Interviewer: Which surface of the target does this binder cover?

Designer: Mostly a helical face, where nonpolar side chains lie among glutamates, along with nearby strand and loop residues. The target is a HicB family antitoxin of a type II toxin-antitoxin system from Chloroflexota, and the binder is an antibody Fv. All structures and binding effects here are computed, not measured.

Interviewer: The target sequence is: MNVDDYLQRPYTRILESDETGGWSARVLELEGCFSGGDTPDEANRNLSEAMSLWIEFQLEHGYEIPEPIDPATRWDEEDAPAARREAAPAA

The starting binder is: VH: QVQLKESGPGLVAPSQSLSITCTVSGFKLNEFFFSWIRQPPGKGLEWLGVIITAPNSVYNSAFLSRLSISKDNSKSQVFLKMNSLQTDDTAIYYCVRQNLLDLDVWGAGTTVTVSS VL: DVLMTQTPLSLPVSLGDQASISCRSSQSLVSRSGILMLEWYLQKPGQSPQLLIYKASERASGVPDRFSGSGSGTDFTLKINRVEAEDLGLYYCFQTVKSPWTFGGGTKLEIK

In silico complex, binder last:
Amino acid sequence: MNVDDYLQRPYTRILESDETGGWSARVLELEGCFSGGDTPDEANRNLSEAMSLWIEFQLEHGYEIPEPIDPATRWDEEDAPAARREAAPAA
Amino acid sequence: QVQLKESGPGLVAPSQSLSITCTVSGFKLNEFFFSWIRQPPGKGLEWLGVIITAPNSVYNSAFLSRLSISKDNSKSQVFLKMNSLQTDDTAIYYCVRQNLLDLDVWGAGTTVTVSS
Amino acid sequence: DVLMTQTPLSLPVSLGDQASISCRSSQSLVSRSGILMLEWYLQKPGQSPQLLIYKASERASGVPDRFSGSGSGTDFTLKINRVEAEDLGLYYCFQTVKSPWTFGGGTKLEIK
């Protein structure tokens, strides 16, 4: 797989406002894959660039690229703590 | 108040090992890469390696056989170990926060002198 | 390894002068994604280096607009309009296109 193939896979992006009024973005599955921006849209566009560089660096050095975490499997009962999803009311 | 602070031995005898601890504060360790860079007296900068994830580090090939970089996210610490030091390993050693490829925050450095 | 050659090695200036520092690489610094993987760092006397320019031409946060970077492929230039006393020190270019990542040899910006 090349960099463009990875970019099309369903990785999870997390966007958060920061205390300076800007925005940060990161890829859940890709530790250290991080960007920022003045708006959520800018942070997300910058994250795509960061992903390209992150993946390119890993492939150059023969490291494995983590698989996307499938949203459907994030609530697998066998692997999840009771509070992982709507099971949070695990009263 | 983002900070990186290196703590090292100061003086090391030839053929011995170097261990440096970098303690970080003001940010989450797992959101960044960390490079080690050194500067011999009166000389330029030399990149030693980078840690990406706990087991995944990339080393300058000149140091591959004797350099180890690791981190402990729970302690907010990054570590450098270098074996078989010689006098030309005398330098200031910097711990550097790396936003992907950009060396955006540098520690003050710790001076290591290799002398018998 | 990618060789990074800086010129001049020493650049004496008067305050208010324009300064120009060259960095030449032994191979292209364009990533597979088309990004220029060239950065500039300033090490002021007695201090750690600090990032000035990334992607060849983008100023890091807090860097005055009198600093500008340009170039393509293998030839890069850092320009300083109207040098100030705080700009004095050692300038390094740095490439991250190919491991090992390498710095240029440095250019000392100093008062005549």

How do we tell the residues apart?

Designer: H: marks the binder's heavy chain and L: its light chain, while target residues have no prefix. Numbering runs sequentially along each chain and follows no antibody scheme. Each variant is made from the running best and compared with it.

Interviewer: In CDR-H2, H:Ile52 rests against Phe57 and Gln58, and H:Val58 against Phe57 and His61. What's the likely effect of leucine in place of H:Ile52 and asparagine in place of H:Val58?

Designer: A predicted loss in binding, with no reliable placement on the target. Altered branching or added polarity beside Phe57 might be responsible.

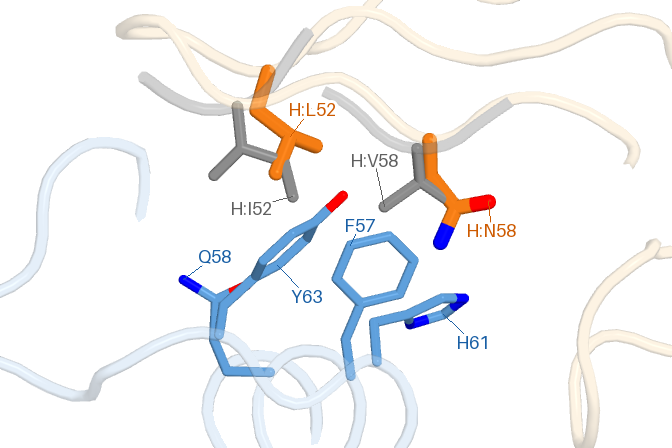
Leucine at H:52 and asparagine at H:58 near Phe57, Gln58 and His61, with old side chains gray, new ones orange and target residues blue. Each close-up shows one of several predicted models, with close polar atoms joined by dashes; a bond that most other predictions lack is treated as absent in the text.

Interviewer: H:Val50 grazes Phe57, and H:Asn99 in CDR-H3 grazes Phe34. Would histidine in place of H:Val50, with isoleucine in place of H:Asn99, beat the running best?

Designer: Probably not; it is predicted to fall short. Its binding geometry is uncertain, so contacts cannot say why.

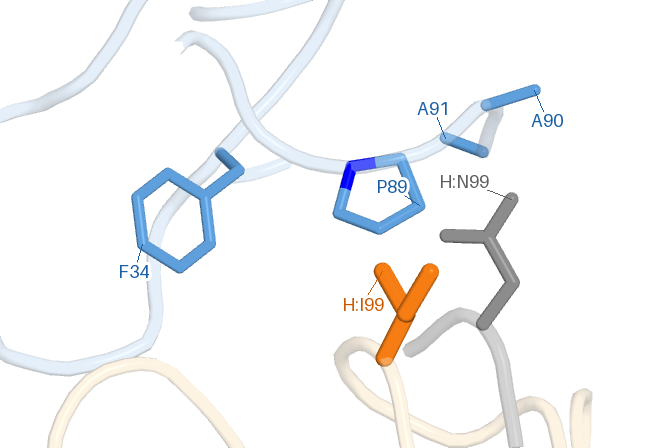
Isoleucine in place of H:Asn99, shown with Phe34.

Interviewer: H:Leu100 in CDR-H3 nestles against Ala50, Leu53 and Trp54. Does glutamate in its place make a weaker or stronger partner?

Designer: Weaker, the prediction suggests, and no dependable arrangement emerges. Burying a charge in that nonpolar patch would probably be costly.

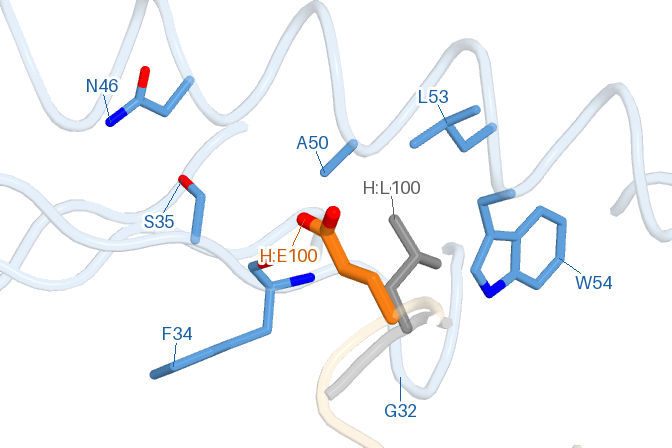
Glutamate in place of H:Leu100, overlaid on the earlier pose near Ala50, Leu53 and Trp54.

Interviewer: H:Val58 meets Phe57 and His61, while L:Ser31 in CDR-L1 brushes Glu56. Do phenylalanine in place of H:Val58 and tyrosine in place of L:Ser31 make the binder stick better?

Designer: No, predicted binding worsens. The rings may be too bulky, though the model cannot place this variant with confidence.

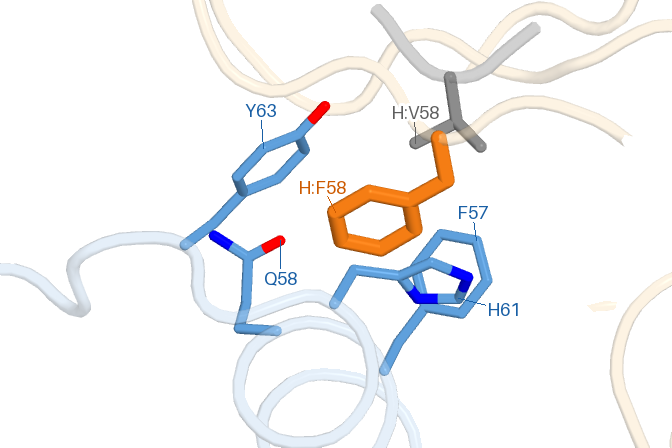
Phenylalanine in place of H:Val58, near Phe57 and His61.

Interviewer: H:Leu101 in CDR-H3 touches Leu53. With phenylalanine in its place, does the binder hold on more tightly?

Designer: Seemingly yes, by prediction, and this becomes the running best. The ring keeps Leu53 and also reaches Phe57, plausibly covering more of the helix's nonpolar face.

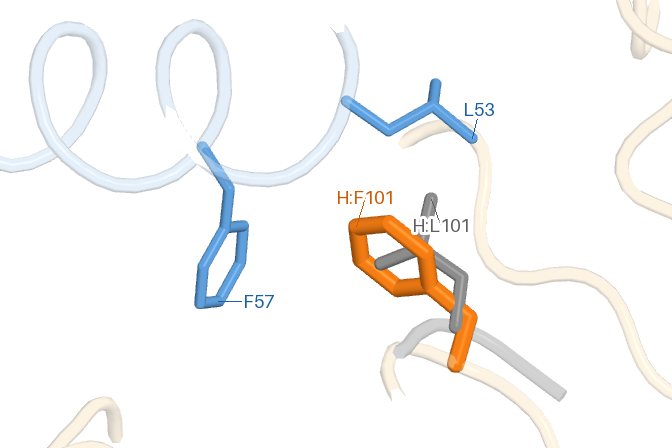
Phenylalanine in place of H:Leu101, with Leu53 and Phe57.

Interviewer: H:Phe101 now spans Leu53 and Phe57, and L:Ser99 in CDR-L3 skims His61. What's the likely effect of leucine in place of H:Phe101 and glycine in place of L:Ser99?

Designer: A computed loss, without a trustworthy structure. Undoing the previous swap could account for it, leaving glycine's share unknown.

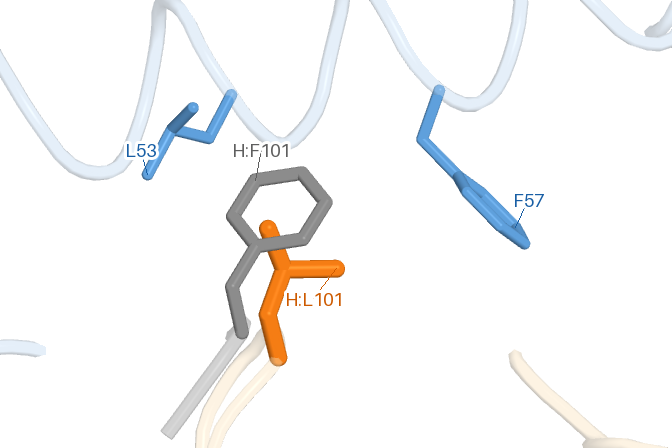
Leucine in place of H:Phe101, with Leu53 and Phe57.

Interviewer: H:Phe33 in CDR-H1 contacts Gly32 and Trp54, and L:Arg32 lies against Glu56. Would leucine in place of H:Phe33 and methionine in place of L:Arg32 beat the running best?

Designer: Probably not; they're predicted to be about even, so neither swap is kept. Leucine loses Trp54, while the methionine residue stays on Glu56 and adds a backbone hydrogen bond. The effects may offset each other.

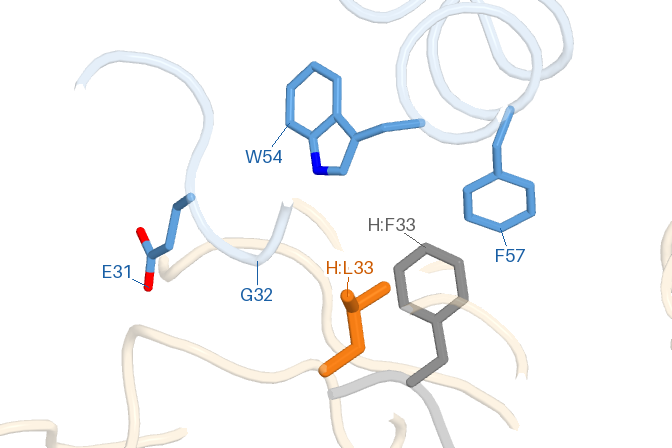
Leucine in place of H:Phe33, near Gly32 and Trp54.

Interviewer: Take methionine in place of H:Val58, which touches Phe57 and His61, and tyrosine in place of H:Leu100, which touches Ala50, Leu53 and Trp54. Weaker or stronger?

Designer: Much weaker in the prediction, with no convincing fit. Both side chains grow, so crowding at either site is plausible.

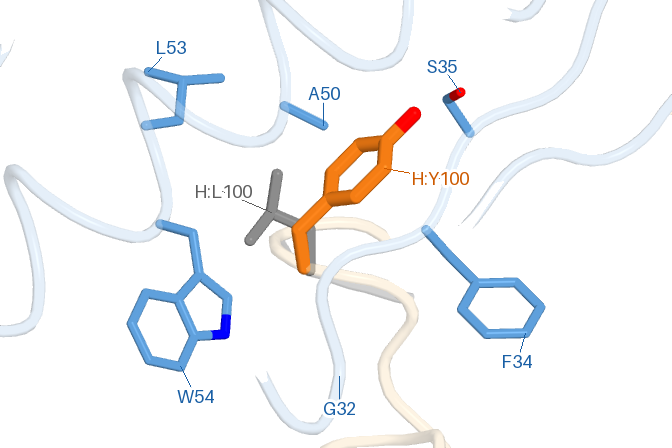
Tyrosine in place of H:Leu100, overlaid on the earlier pose near Ala50, Leu53 and Trp54.

Interviewer: H:Phe32 only just reaches Gly32. Does alanine in its place improve binding?

Designer: No, predicted binding stays roughly where it was, and phenylalanine remains. Alanine makes the same faint contact, suggesting the ring contributes little in this design.

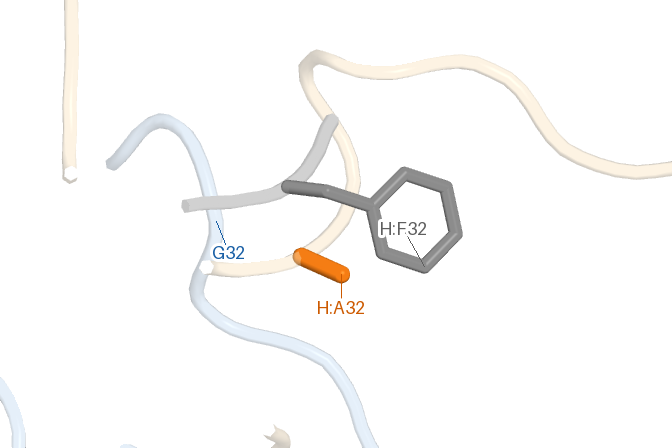
Alanine in place of H:Phe32, beside Gly32.

Interviewer: H:Asn56 in CDR-H2 leans on Tyr63, and L:Ser31 now grazes Leu53. Do leucine in place of H:Asn56 and isoleucine in place of L:Ser31 tighten the grip?

Designer: Seemingly not; the modelled grip loosens. Leucine keeps Tyr63, which H:Val58 also reaches, and isoleucine meets Glu56 while L:Arg32 loses it. These sites may prefer small polar residues, but the swaps aren't separated.

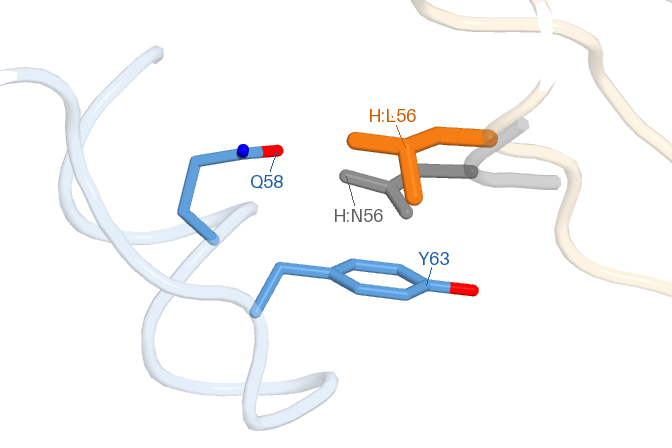
Leucine in place of H:Asn56, near Gln58 and Tyr63.

Interviewer: H:Glu31 sits against Phe34, and L:Met37 against Leu53. What's the likely effect of asparagine in place of H:Glu31 and leucine in place of L:Met37?

Designer: A large predicted gain, and both carry forward. Each keeps its partner, and L:Ser33 gains a backbone hydrogen bond to Glu56. Removing a charge beside Phe34 or settling CDR-L1 could help, but neither swap can be credited alone.

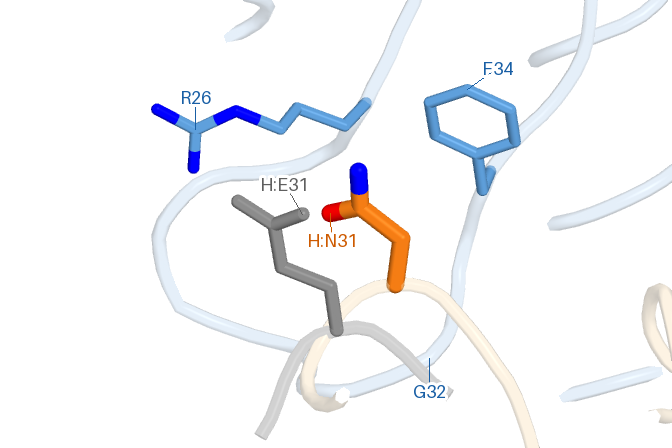
Asparagine in place of H:Glu31, near Arg26 and Phe34.

Interviewer: H:Lys28 has no lasting target contact, while H:Asn30 touches Glu31 and shares a backbone-to-backbone hydrogen bond with Gly32. Would arginine in place of H:Lys28 and threonine in place of H:Asn30 beat the running best?

Designer: Most likely yes, on the prediction, so both are kept. Threonine preserves those contacts, arginine lies against Arg26, and H:Phe33 gains Phe57. Arginines can stack despite their like charges, though the benefit might equally come from a reshaped CDR-H1.

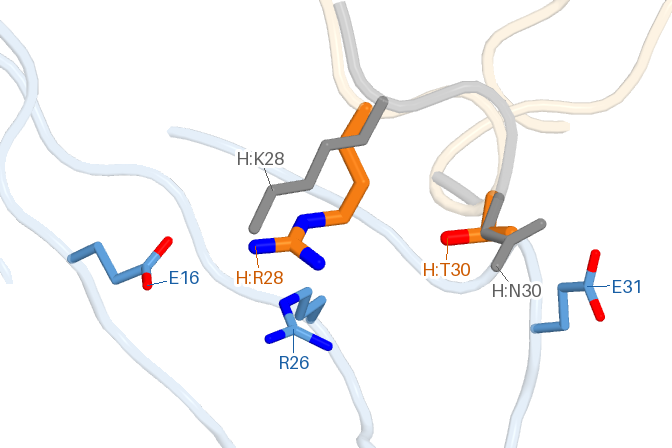
Arginine at H:28 and threonine at H:30, with Glu16, Arg26 and Glu31.

Interviewer: H:Asn31 touches Phe34, and H:Leu100 currently touches Ala50 and Trp54. With tyrosine in place of H:Asn31 and phenylalanine in place of H:Leu100, is the binder weaker or stronger?

Designer: Far weaker, as modelled. Tyrosine contacts Phe34 and Arg26, while H:Arg28 leaves Arg26. Phenylalanine trades Ala50 for Leu53, and L:Ser33 loses its bond to Glu56. Either ring may disturb its neighbours' fit.

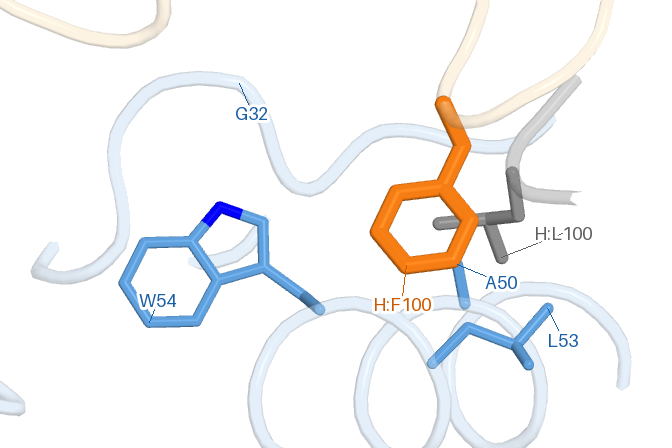
Phenylalanine in place of H:Leu100, near Ala50, Leu53 and Trp54.

Interviewer: H:Phe33 now lies against Gly32, Trp54 and Phe57. Does tryptophan in its place make the binder stick better?

Designer: Yes, predicted binding improves, making this the running best. Tryptophan retains those contacts and hydrogen-bonds to the backbone of Gly32. Its ring NH, which phenylalanine lacks, probably explains the gain.

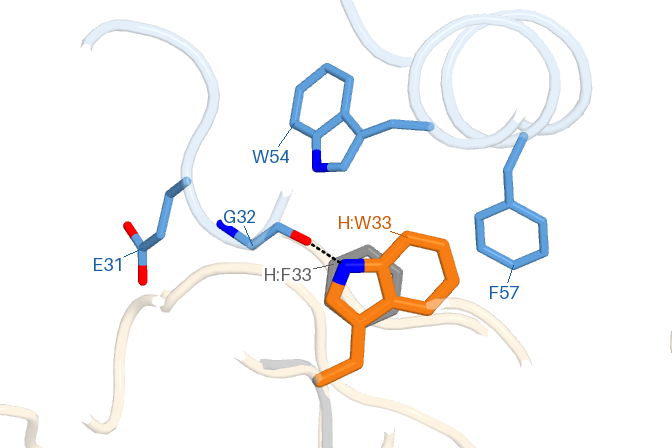
Tryptophan in place of H:Phe33, with Gly32, Trp54 and Phe57.

Interviewer: H:Asn56 still rests on Tyr63. Does isoleucine in its place give a tighter hold?

Designer: Seemingly not; the computed hold loosens greatly. Isoleucine keeps Tyr63 and even adds Ala83 and Arg84, so contacts don't explain the loss. Together with the earlier leucine variant, it hints that this loop needs asparagine's polarity or backbone preferences.

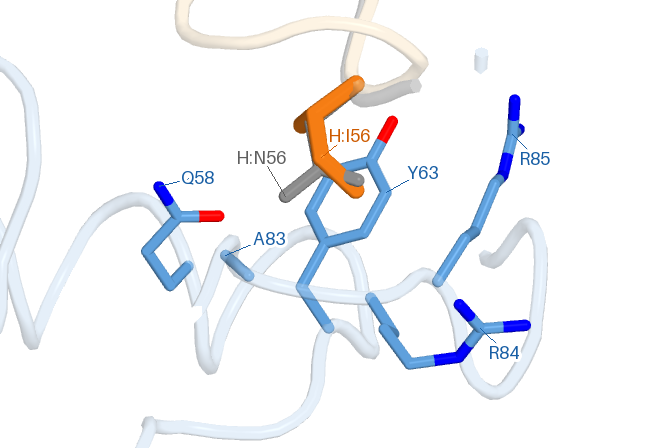
Isoleucine in place of H:Asn56 near Tyr63, Ala83 and Arg84, with the old binder overlaid on the new pose.

Interviewer: H:Phe32 now contacts Phe34. What's the likely effect of leucine in its place?

Designer: A large predicted loss. Leucine still meets Phe34, but H:Thr30 loses Glu31 and its bond to Gly32. Since alanine is tolerated in the earlier design, the ring may matter only in the remodelled loop, or leucine's shape may fit poorly.

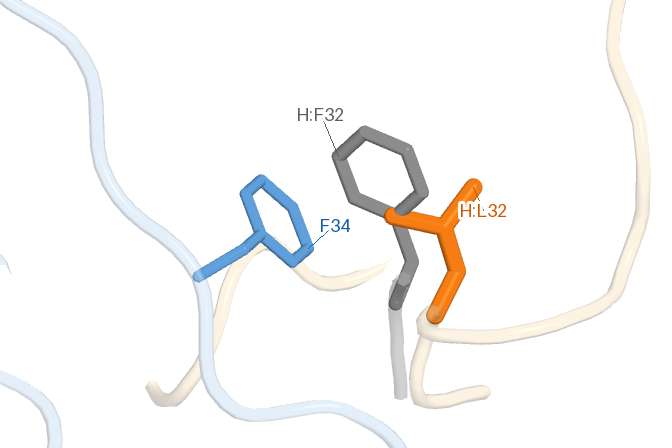
Leucine in place of H:Phe32, beside Phe34.

Interviewer: H:Leu100 covers Ala50, Leu53 and Trp54, and L:Arg32 meets Glu56 through packing and a backbone hydrogen bond. Would glutamine in place of H:Leu100 and leucine in place of L:Arg32 beat the running best?

Designer: Probably not; it is expected to fall far short. L:Leu32 preserves the Glu56 contacts, but glutamine keeps only Ala50, and H:Thr30 loses Glu31 and Gly32. Lost nonpolar packing may outweigh new hydrogen bonds from L:Ser99 to Glu60 and His61, though either swap could contribute.

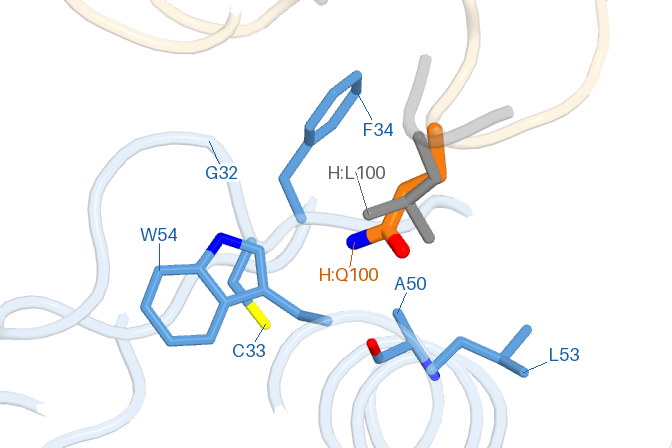
Glutamine in place of H:Leu100, near Ala50, Leu53 and Trp54.

Interviewer: Pair leucine in place of L:Arg32, on Glu56, with threonine in place of L:Ser99, which hardly reaches His61. Weaker or stronger?

Designer: Much weaker, the prediction indicates. Leucine keeps Glu56, and threonine touches and hydrogen-bonds to His61. However, the binder shifts, and both H:Thr30 and H:Trp33 lose their bonds to Gly32. The local gain seems to cost more across the interface.

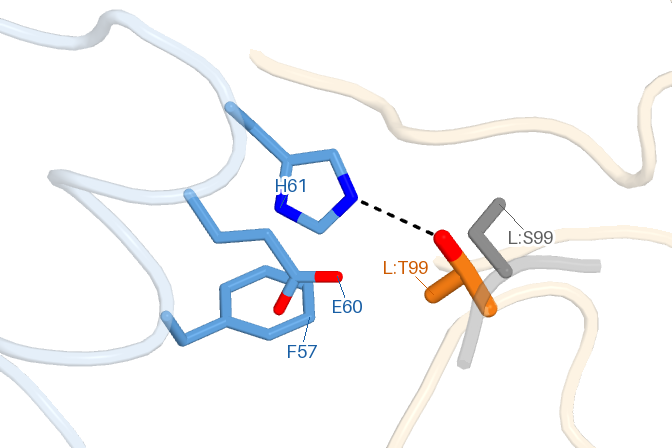
Threonine in place of L:Ser99, near Phe57, Glu60 and His61.

Interviewer: Which design comes out best overall?

Designer: The one carrying H:Arg28, H:Thr30, H:Asn31, H:Trp33, H:Phe101 and L:Leu37. It is predicted to bind far better than the start, and its interface is modelled with confidence.

Its sequence is: VH: QVQLKESGPGLVAPSQSLSITCTVSGFRLTNFWFSWIRQPPGKGLEWLGVIITAPNSVYNSAFLSRLSISKDNSKSQVFLKMNSLQTDDTAIYYCVRQNLFDLDVWGAGTTVTVSS VL: DVLMTQTPLSLPVSLGDQASISCRSSQSLVSRSGILLLEWYLQKPGQSPQLLIYKASERASGVPDRFSGSGSGTDFTLKINRVEAEDLGLYYCFQTVKSPWTFGGGTKLEIK

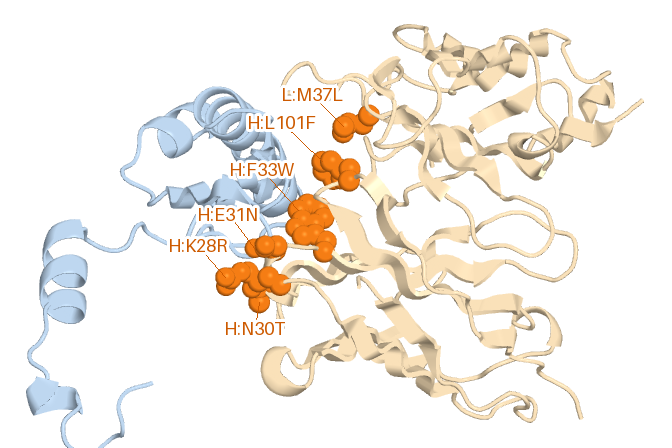
The whole final complex, with the target pale blue, the binder pale orange and side chains that differ from the start as orange spheres.

Interviewer: So what does this target want from a binder?

Designer: The predictions favor well-fitted nonpolar cover over Ala50, Leu53, Trp54 and Phe57. That means leucine at H:100, phenylalanine at H:101 and tryptophan at H:33, which also bonds to the backbone of Gly32. Nearby, they favor H:Thr30 on Glu31 and Gly32, H:Asn31 and H:Phe32 on Phe34, and H:Arg28 on Arg26. The evidence for H:Arg28, H:Thr30, H:Asn31 and L:Leu37 comes only from paired swaps.

Around that core, they favor keeping H:Ile52 and H:Val58 on Phe57, polar H:Asn56 on Tyr63, and the CDR-L1 hydrogen bonds to Glu56. Salt bridges from H:Lys71 to Glu31 and from L:Lys55 to Glu49 are also present, though no swap probes them.

They disfavor variants with charged, polar or aromatic replacements at H:100, greasy branched residues at H:56, or leucine at H:32. Variants that replace H:Val58 or put leucine at L:32 also fall behind, always alongside another swap. Extra contacts at the edges are not expected to pay off when the hydrogen bonding to Gly32 is lost.